Student: A leucine sits on a helix at the centre of this site, on an HxlR family transcriptional regulator from Dyella. The binder is a nanobody, numbered sequentially rather than by an antibody scheme.

Target: MIQDEATTYVCPVELALQAIVGKWKPAILWELTAGARRFSELQSALPGIAHKVLSQQLAQLQRDGMVMRSEPASDAPPGYMLTLLGGTLRPALDALAQWGKAHGDRVSANAQEMNRHR

Starting binder: QVQLQESGGGLVQAGGSLRLSCAASGYTSGIDDHGWYRQAPGKEREFVAAIMDNGPTHYADSVKGRFTISRDNAKNTVYLQMNSLKPEDTAVYYCAAETEVGGRIYMYWGQGTQVTVSS

In silico complex, binder last:
Amino acid sequence: MIQDEATTYVCPVELALQAIVGKWKPAILWELTAGARRFSELQSALPGIAHKVLSQQLAQLQRDGMVMRSEPASDAPPGYMLTLLGGTLRPALDALAQWGKAHGDRVSANAQEMNRHR
Amino acid sequence: QVQLQESGGGLVQAGGSLRLSCAASGYTSGIDDHGWYRQAPGKEREFVAAIMDNGPTHYADSVKGRFTISRDNAKNTVYLQMNSLKPEDTAVYYCAAETEVGGRIYMYWGQGTQVTVSS
Repeated sequence: MIQDEATTYVCPVELALQAIVGKWKPAILWELTAGARRFSELQSALPGIAHKVLSQQLAQLQRDGMVMRSEPASDAPPGYMLTLLGGTLRPALDALAQWGKAHGDRVSANAQEMNRHR
Repeated sequence: QVQLQESGGGLVQAGGSLRLSCAASGYTSGIDDHGWYRQAPGKEREFVAAIMDNGPTHYADSVKGRFTISRDNAKNTVYLQMNSLKPEDTAVYYCAAETEVGGRIYMYWGQGTQVTVSS
């Protein structure tokens, strides 16, 4: 969203990041690019996430318009899937994933170093 | 209330082409975006393609370069041109439209059209 009050510049990258910022949001969205998932499947795919945290993250993603409840395929509870808008994130998530695979260990080491000097 | 009706599905040999159509009626002014999903037997429904209200198109990796989504606003119709079809494309294809009401996204679905690609 570009703000129009007070001639404020908003970078397009910052706008995109507002949709995915958070420890778990990018990972949840990434998992859903492969198709709809039940809650338990998401939790299993995201080691270390607490049930309450996943529930809160999914609620936030629904409010943001990225995720919705899927149509039930059977009498099982409905799962989660990307909205059309959420699905458009796939190329950006792919690029971030490729960058992270190539450089993520280096970035993680640098971030740990910086946090010690705070 | 929006109603979506798909057409153009059928049986086709691998390497062939089909063009799916999705006609919208009962239109609401809140529909911004259109797309296609598909569901193969025993699998979850998956994203195929989207065309956004401001024009951009997006595709799942599995169909990119082979499928093209387009829109005819005068006819309230969205199309999916499917070329170089593979047996893996066999599925029920669902047209979708998204609207925003009260800050939430709601999706409308068609009844689906069967596409079967024989080897």

How do they meet?

Tutor: Every structure and change in binding here is predicted, not measured. That leucine is the target's L84. The binder surrounds it with framework residues Y37 and F47, A50 in CDR2 and E98 in CDR3, and both Y37 and E98 hydrogen-bond to its backbone. The binder's M52 and H58 cover the target's T88, while its I105, M107 and W109 meet the target's G65, M68 and M81, respectively. Each mutant is made from the baseline, the best design so far, and compared with it.

Student: I'd welcome your opinion on whether D33P/G103K pushes affinity up or down.

Tutor: Neither direction, by the prediction, so the baseline stays. In CDR1, D33 only grazes the target's L84, whereas proline rests against L84 and L85. In CDR3, K103 loses glycine's faint touch on the target's R63. The binder's E98 gains a hydrogen bond to the L85 backbone, but its M52 leaves L85, so gains and losses may cancel.

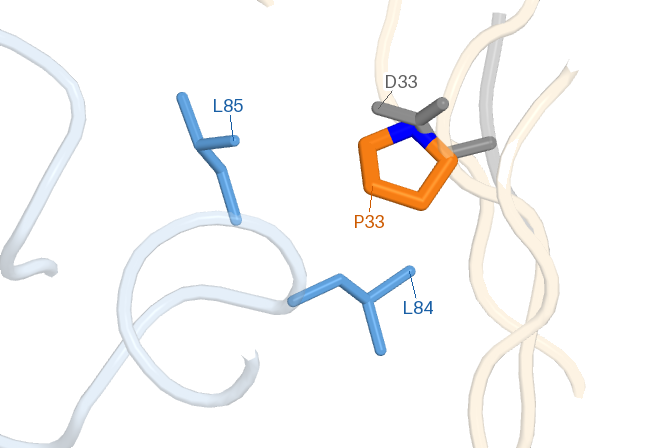
D33P beside L84 and L85, with the old side chain gray, the new one orange and target residues blue. Only one of the repeated predictions is pictured each time, with dashes for its possible hydrogen bonds; the text counts only contacts that most of the models share.

Student: Estimate whether G35W/H58Q improves, impairs or maintains binding.

Tutor: It likely impairs predicted binding severely. G35 in CDR1 brushes the target's L84, and H58 in CDR2 lies against T88. The mutant has no reliable pose. Tryptophan may fill space that L84 needs, though I can't separate that from losing the histidine ring.

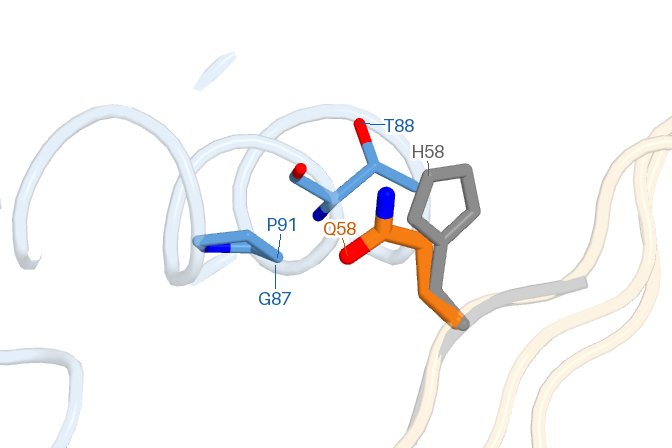
H58Q laid onto the baseline pose, near the target's G87, T88 and P91.

Student: Assuming E98S/I105T were built, would it beat the baseline?

Tutor: Probably not; they're predicted to be even. Both CDR3 side chains shrink. Serine gives up glutamate's packing against the target's T83 and L84, along with the backbone hydrogen bond, and threonine hardly reaches G65. The binder's D33 settles against L84 as F47 leaves it. These contacts don't explain why the losses cost so little.

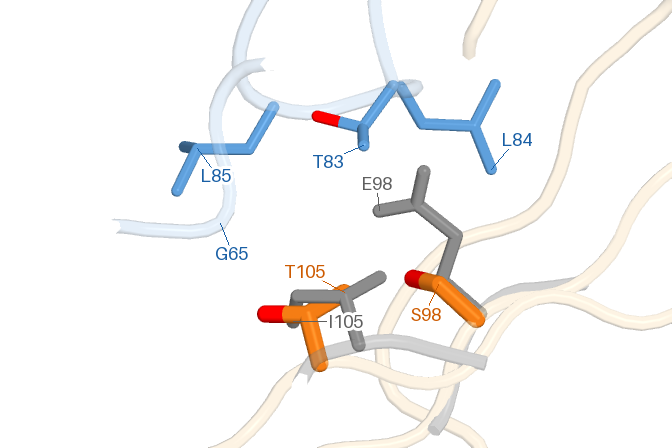
E98S/I105T with the target's G65, T83, L84 and L85.

Student: Does E98V alone push affinity up or down?

Tutor: Far down, in the prediction. Glutamate contacts the target's T83 and bonds to the L84 backbone, but with valine the binder can't be placed with confidence. Since serine is tolerated without that bond, I suspect that a branched, nonpolar side chain fits poorly beside the polar backbone.

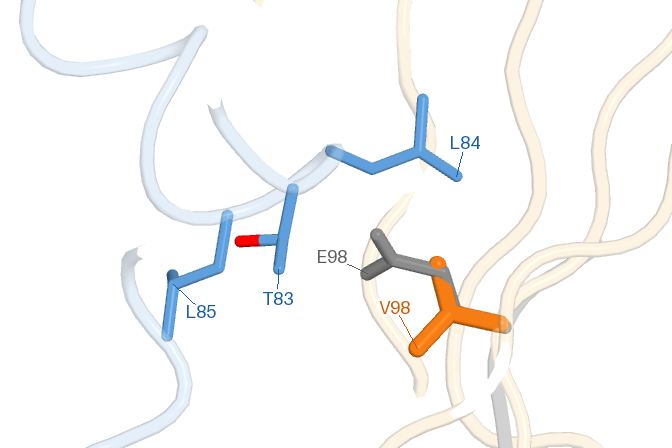
E98V with the target's T83, L84 and L85.

Student: What's your estimate for D33P/G35H/M52D/E98N?

Tutor: Binding is expected to be badly impaired. In the baseline, positions 33, 35 and 98 border the target's L84, and M52 covers L85 and T88. No dependable arrangement emerges for the mutant. Histidine might crowd L84, and aspartate would put charge against a greasy patch, but neither is tested alone.

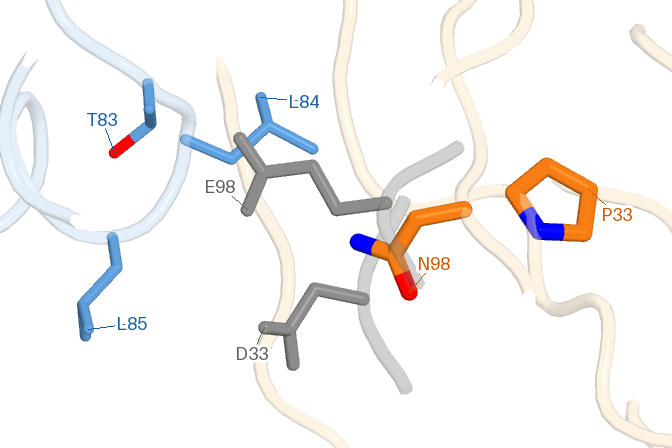
E98N and D33P laid onto the baseline pose, near the target's T83, L84 and L85.

Student: If H34A/M52R/H58Q/E98S were built, would it bind better?

Tutor: Probably not; it's predicted to fall short. H34 in CDR1 only skims the target's L84, and E98S has been tolerated in other company. That casts suspicion on CDR2, where polar side chains replace those covering the target's L85 and T88. The new contacts are too uncertain to confirm it.

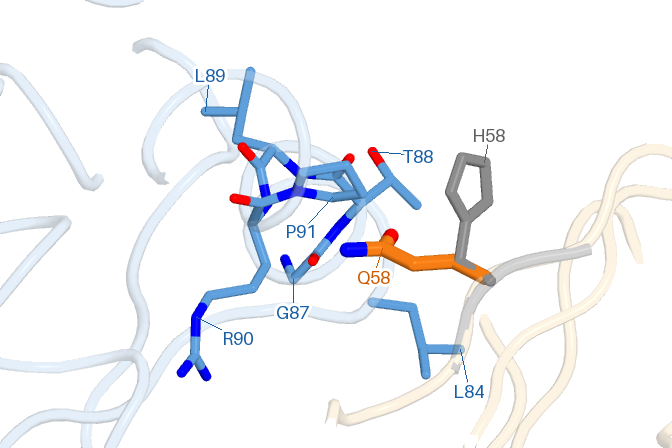
H58Q laid onto the baseline pose, with target residues including T88, R90 and P91.

Student: Which way would you expect H34D/G35W/A96F/G103D to move affinity?

Tutor: Sharply down, as computed. The original residues make only glancing contact, G103 with the target's R63 and the others with L84. The mutant finds no convincing pose. G35 and CDR3's A96 may be useful because they are small, leaving a hollow that aromatic rings would block, although the added acids could also matter.

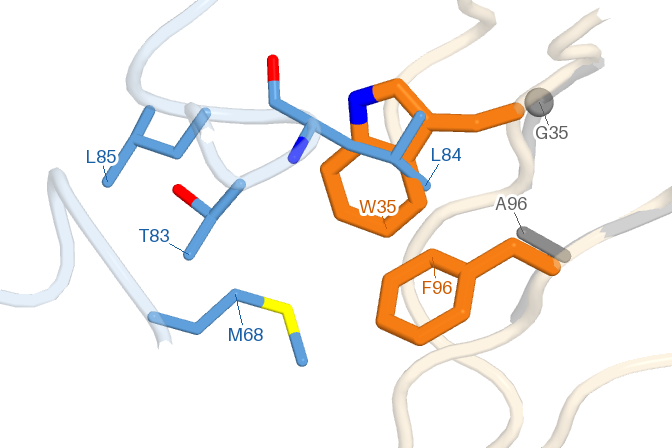
G35W and A96F laid onto the baseline pose, near the target's M68, T83, L84 and L85.

Student: Would G35F/E98D improve, impair or maintain binding?

Tutor: The prediction is a large impairment. Phenylalanine adds a ring where glycine just reaches the target's L84, and aspartate shortens the acid that bonds to its backbone. Where they end up is unclear. Crowding at 35 would fit the earlier mutants, so I wouldn't blame aspartate on this evidence.

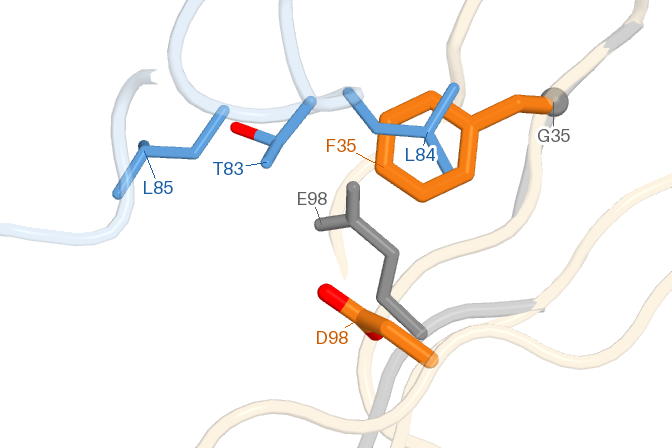
G35F/E98D laid onto the baseline pose, near the target's T83, L84 and L85.

Student: Suppose H34M/E98K were made. Would it outdo the baseline?

Tutor: Probably not; its modelled binding is weaker. H34 has little contact to lose, whereas E98 lies against the target's T83 and L84. Lysine reverses the charge, and its side chain can't accept a hydrogen bond. That may suit this spot poorly, but there is no trustworthy structure to check.

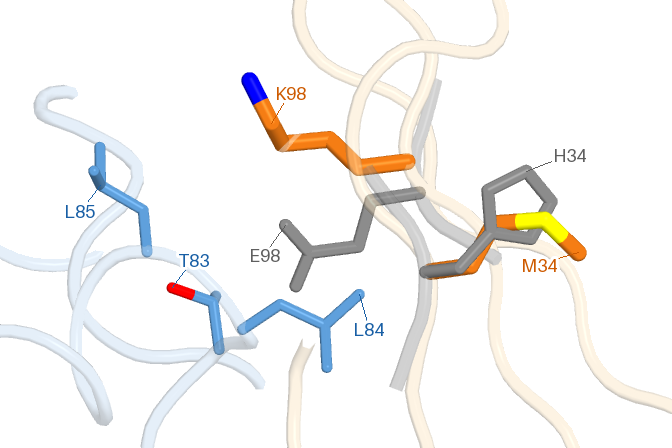
H34M/E98K with the target's T83, L84 and L85.

Student: I'd like your view on A50L: up or down?

Tutor: Down, by the prediction. Alanine already touches the target's L84, and with leucine the pose becomes uncertain. More hydrophobic surface helps only where there is room, and this single mutation suggests that this wall of the pocket has little.

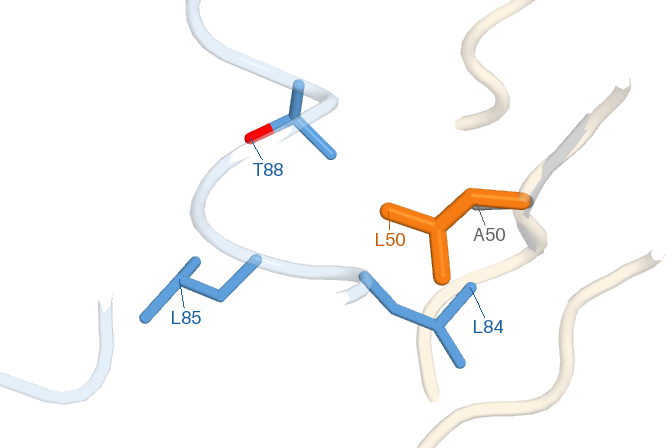
A50L laid onto the baseline pose, near the target's L84, L85 and T88.

Student: Estimate the effect of G35Y/M52E/H58Q/I105T.

Tutor: It likely causes a steep loss of predicted binding. It puts a ring beside the target's L84, an acid where methionine covers L85 and T88, an amide by T88 and a smaller residue by G65. With no credible complex to inspect, crowding and buried charge are plausible guesses.

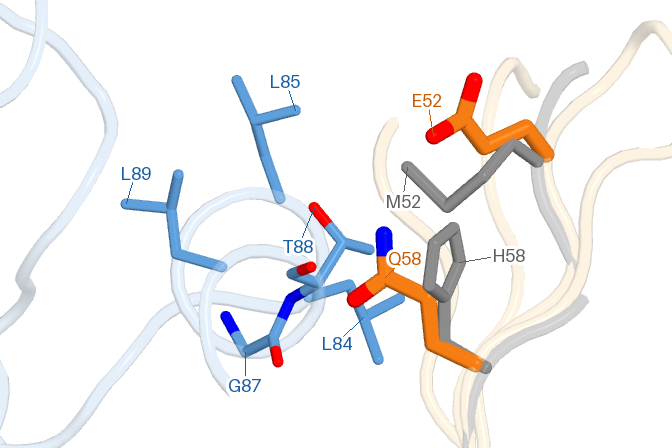
M52E and H58Q laid onto the baseline pose, with target residues including L84, L85 and T88.

Student: Assuming D33I/G35K/A96M/E98Y were built, would it beat the baseline?

Tutor: Probably not; it's predicted to fall far short, so the starting design remains the baseline. D33, G35 and A96 sit lightly against the target's L84, and E98 bonds to its backbone. Lysine, methionine and tyrosine all add bulk around that one leucine and may shut it out, though the mutant's placement is unresolved.

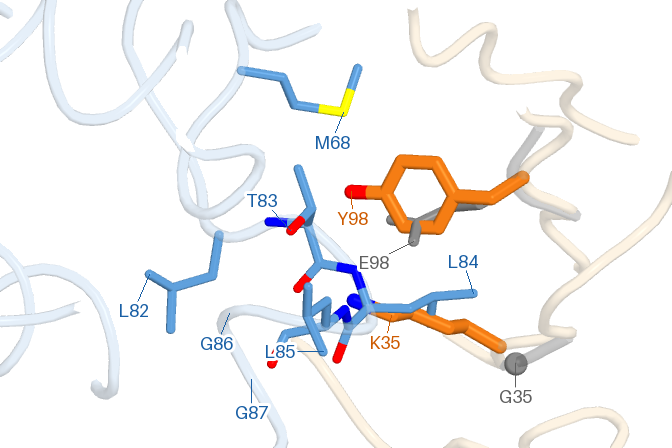
E98Y and G35K laid onto the baseline pose, with target residues including T83, L84 and L85.

Student: In your opinion, does M52F push affinity up or down?

Tutor: Up, in the prediction, and this mutant becomes the baseline. Phenylalanine keeps methionine's contacts with the target's L85 and T88 and also reaches L84. A broad nonpolar ring plausibly covers the adjacent leucines better.

The pose shifts too. The binder's M107 picks up the target's M81 and L84, while Y37 loses M81 and its hydrogen bond to the L82 backbone. The binder's D61 also no longer sits near the like-charged D94 of the target.

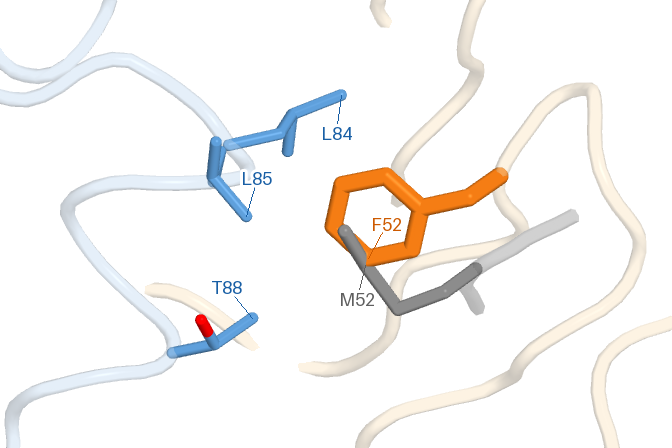
M52F with the target's L84, L85 and T88.

Student: Estimate whether S29V/M107R improves, impairs or maintains binding.

Tutor: It likely improves predicted binding, and both mutations join F52 in the baseline. Position 29 in CDR1 has no lasting contact with the target before or after. In CDR3, arginine stays against the target's M68 and trades packing on M81 and L84 for a hydrogen bond to the L82 backbone. The binder's F47 also slips off L84. Arginine's nonpolar stem and polar tip may suit these strands, but its effect isn't separated from valine's.

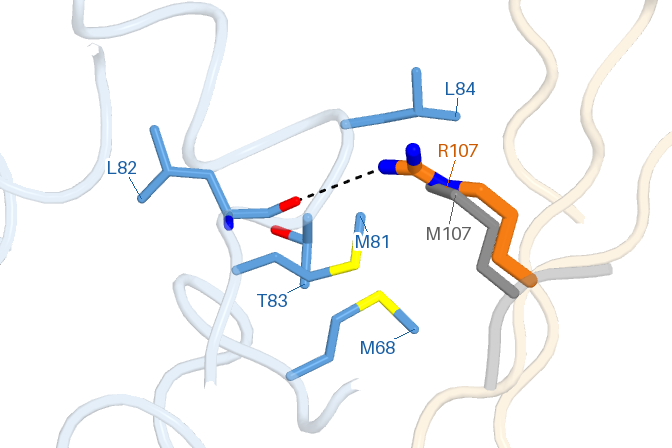
M107R with the target's M68, M81, L82, T83 and L84.

Student: Were G35S/F52N/E98D/R107N built, would it beat that baseline?

Tutor: Probably not; it's expected to trail far behind. Asparagines replace both the ring covering the target's L84, L85 and T88 and the arginine reaching M68 and L82. Beside L84, glycine gains a side chain and the acid shortens. Lost nonpolar coverage is a reasonable suspect, but without a settled pose I can't divide the blame.

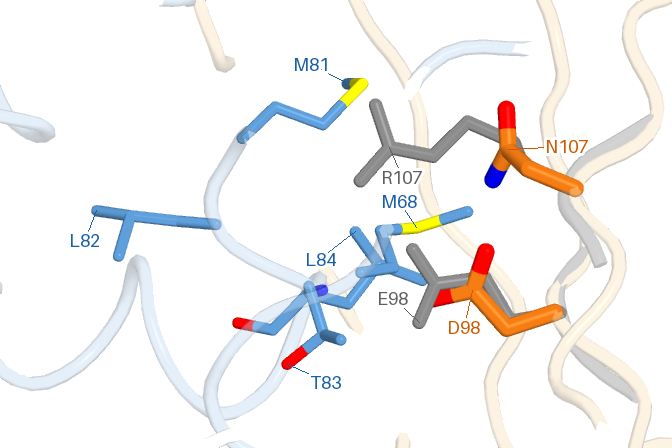
R107N and E98D laid onto the baseline pose, with target residues including M68, L82 and L84.

Student: Which way does E98D/E100F/I105T/Y106T push affinity?

Tutor: Up, as modelled, and all four CDR3 mutations are carried forward. E100 has no stable contact, whereas phenylalanine lies against the target's R63 and G65. Aspartate at 98 lets go of T83 but keeps the packing and backbone hydrogen bond at L84. Threonine at 105 retains the target's M68 and T83 while leaving G65, and position 106 loses its faint touch on M68 and E71.

Elsewhere, the binder's F47 returns to L84 and its R107 loses the bond to L82. The new ring may help by covering the arginine's stem and the exposed glycine backbone, but no mutant isolates it.

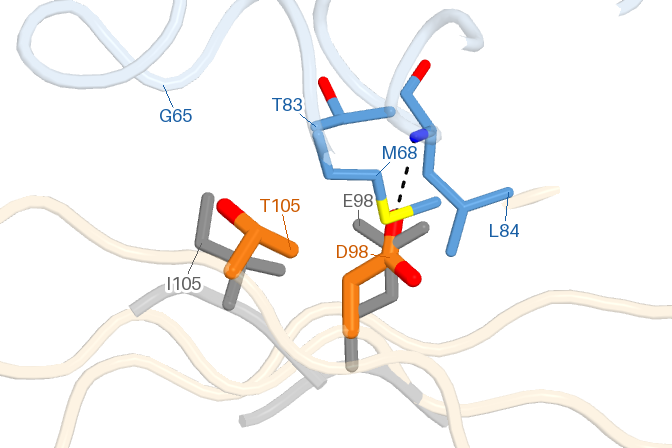
I105T and E98D with the target's G65, M68, T83 and L84.

Student: Which design is best overall?

Tutor: That last one, which carries S29V/M52F/E98D/E100F/I105T/Y106T/M107R. It is predicted to bind far better than the start, with moderate confidence in its interface.

Final binder: QVQLQESGGGLVQAGGSLRLSCAASGYTVGIDDHGWYRQAPGKEREFVAAIFDNGPTHYADSVKGRFTISRDNAKNTVYLQMNSLKPEDTAVYYCAADTFVGGRTTRYWGQGTQVTVSS

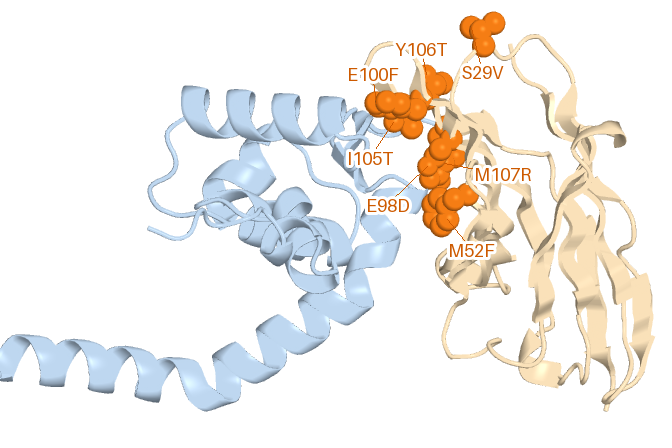
The whole final complex, with the target pale blue, the binder pale orange and side chains that differ from the start as orange spheres.

Student: So what does this target want from a binder?

Tutor: The predictions favor a pocket for the target's L84, walled by the binder's aromatic Y37, F47 and F52. The ring at 52, which also covers L85 and T88, is the one gain traced to a single mutation. The binder's H58 continues along that helix to the target's P91. At 98, either acid can bond to the L84 backbone, and serine appears tolerable.

At the rim, the favored design places F100 against the target's R63 and G65, T105 against M68 and T83, and R107 against M68, though each arrives with other mutations.

The predictions argue against valine at 98 and leucine at 50. They also favor keeping glycine at 35 and alanine at 96, and avoiding charged or polar residues at 52, although that evidence comes only from combined mutations. Overall, they favor leaving room for the target's leucine and adding nonpolar contact around it.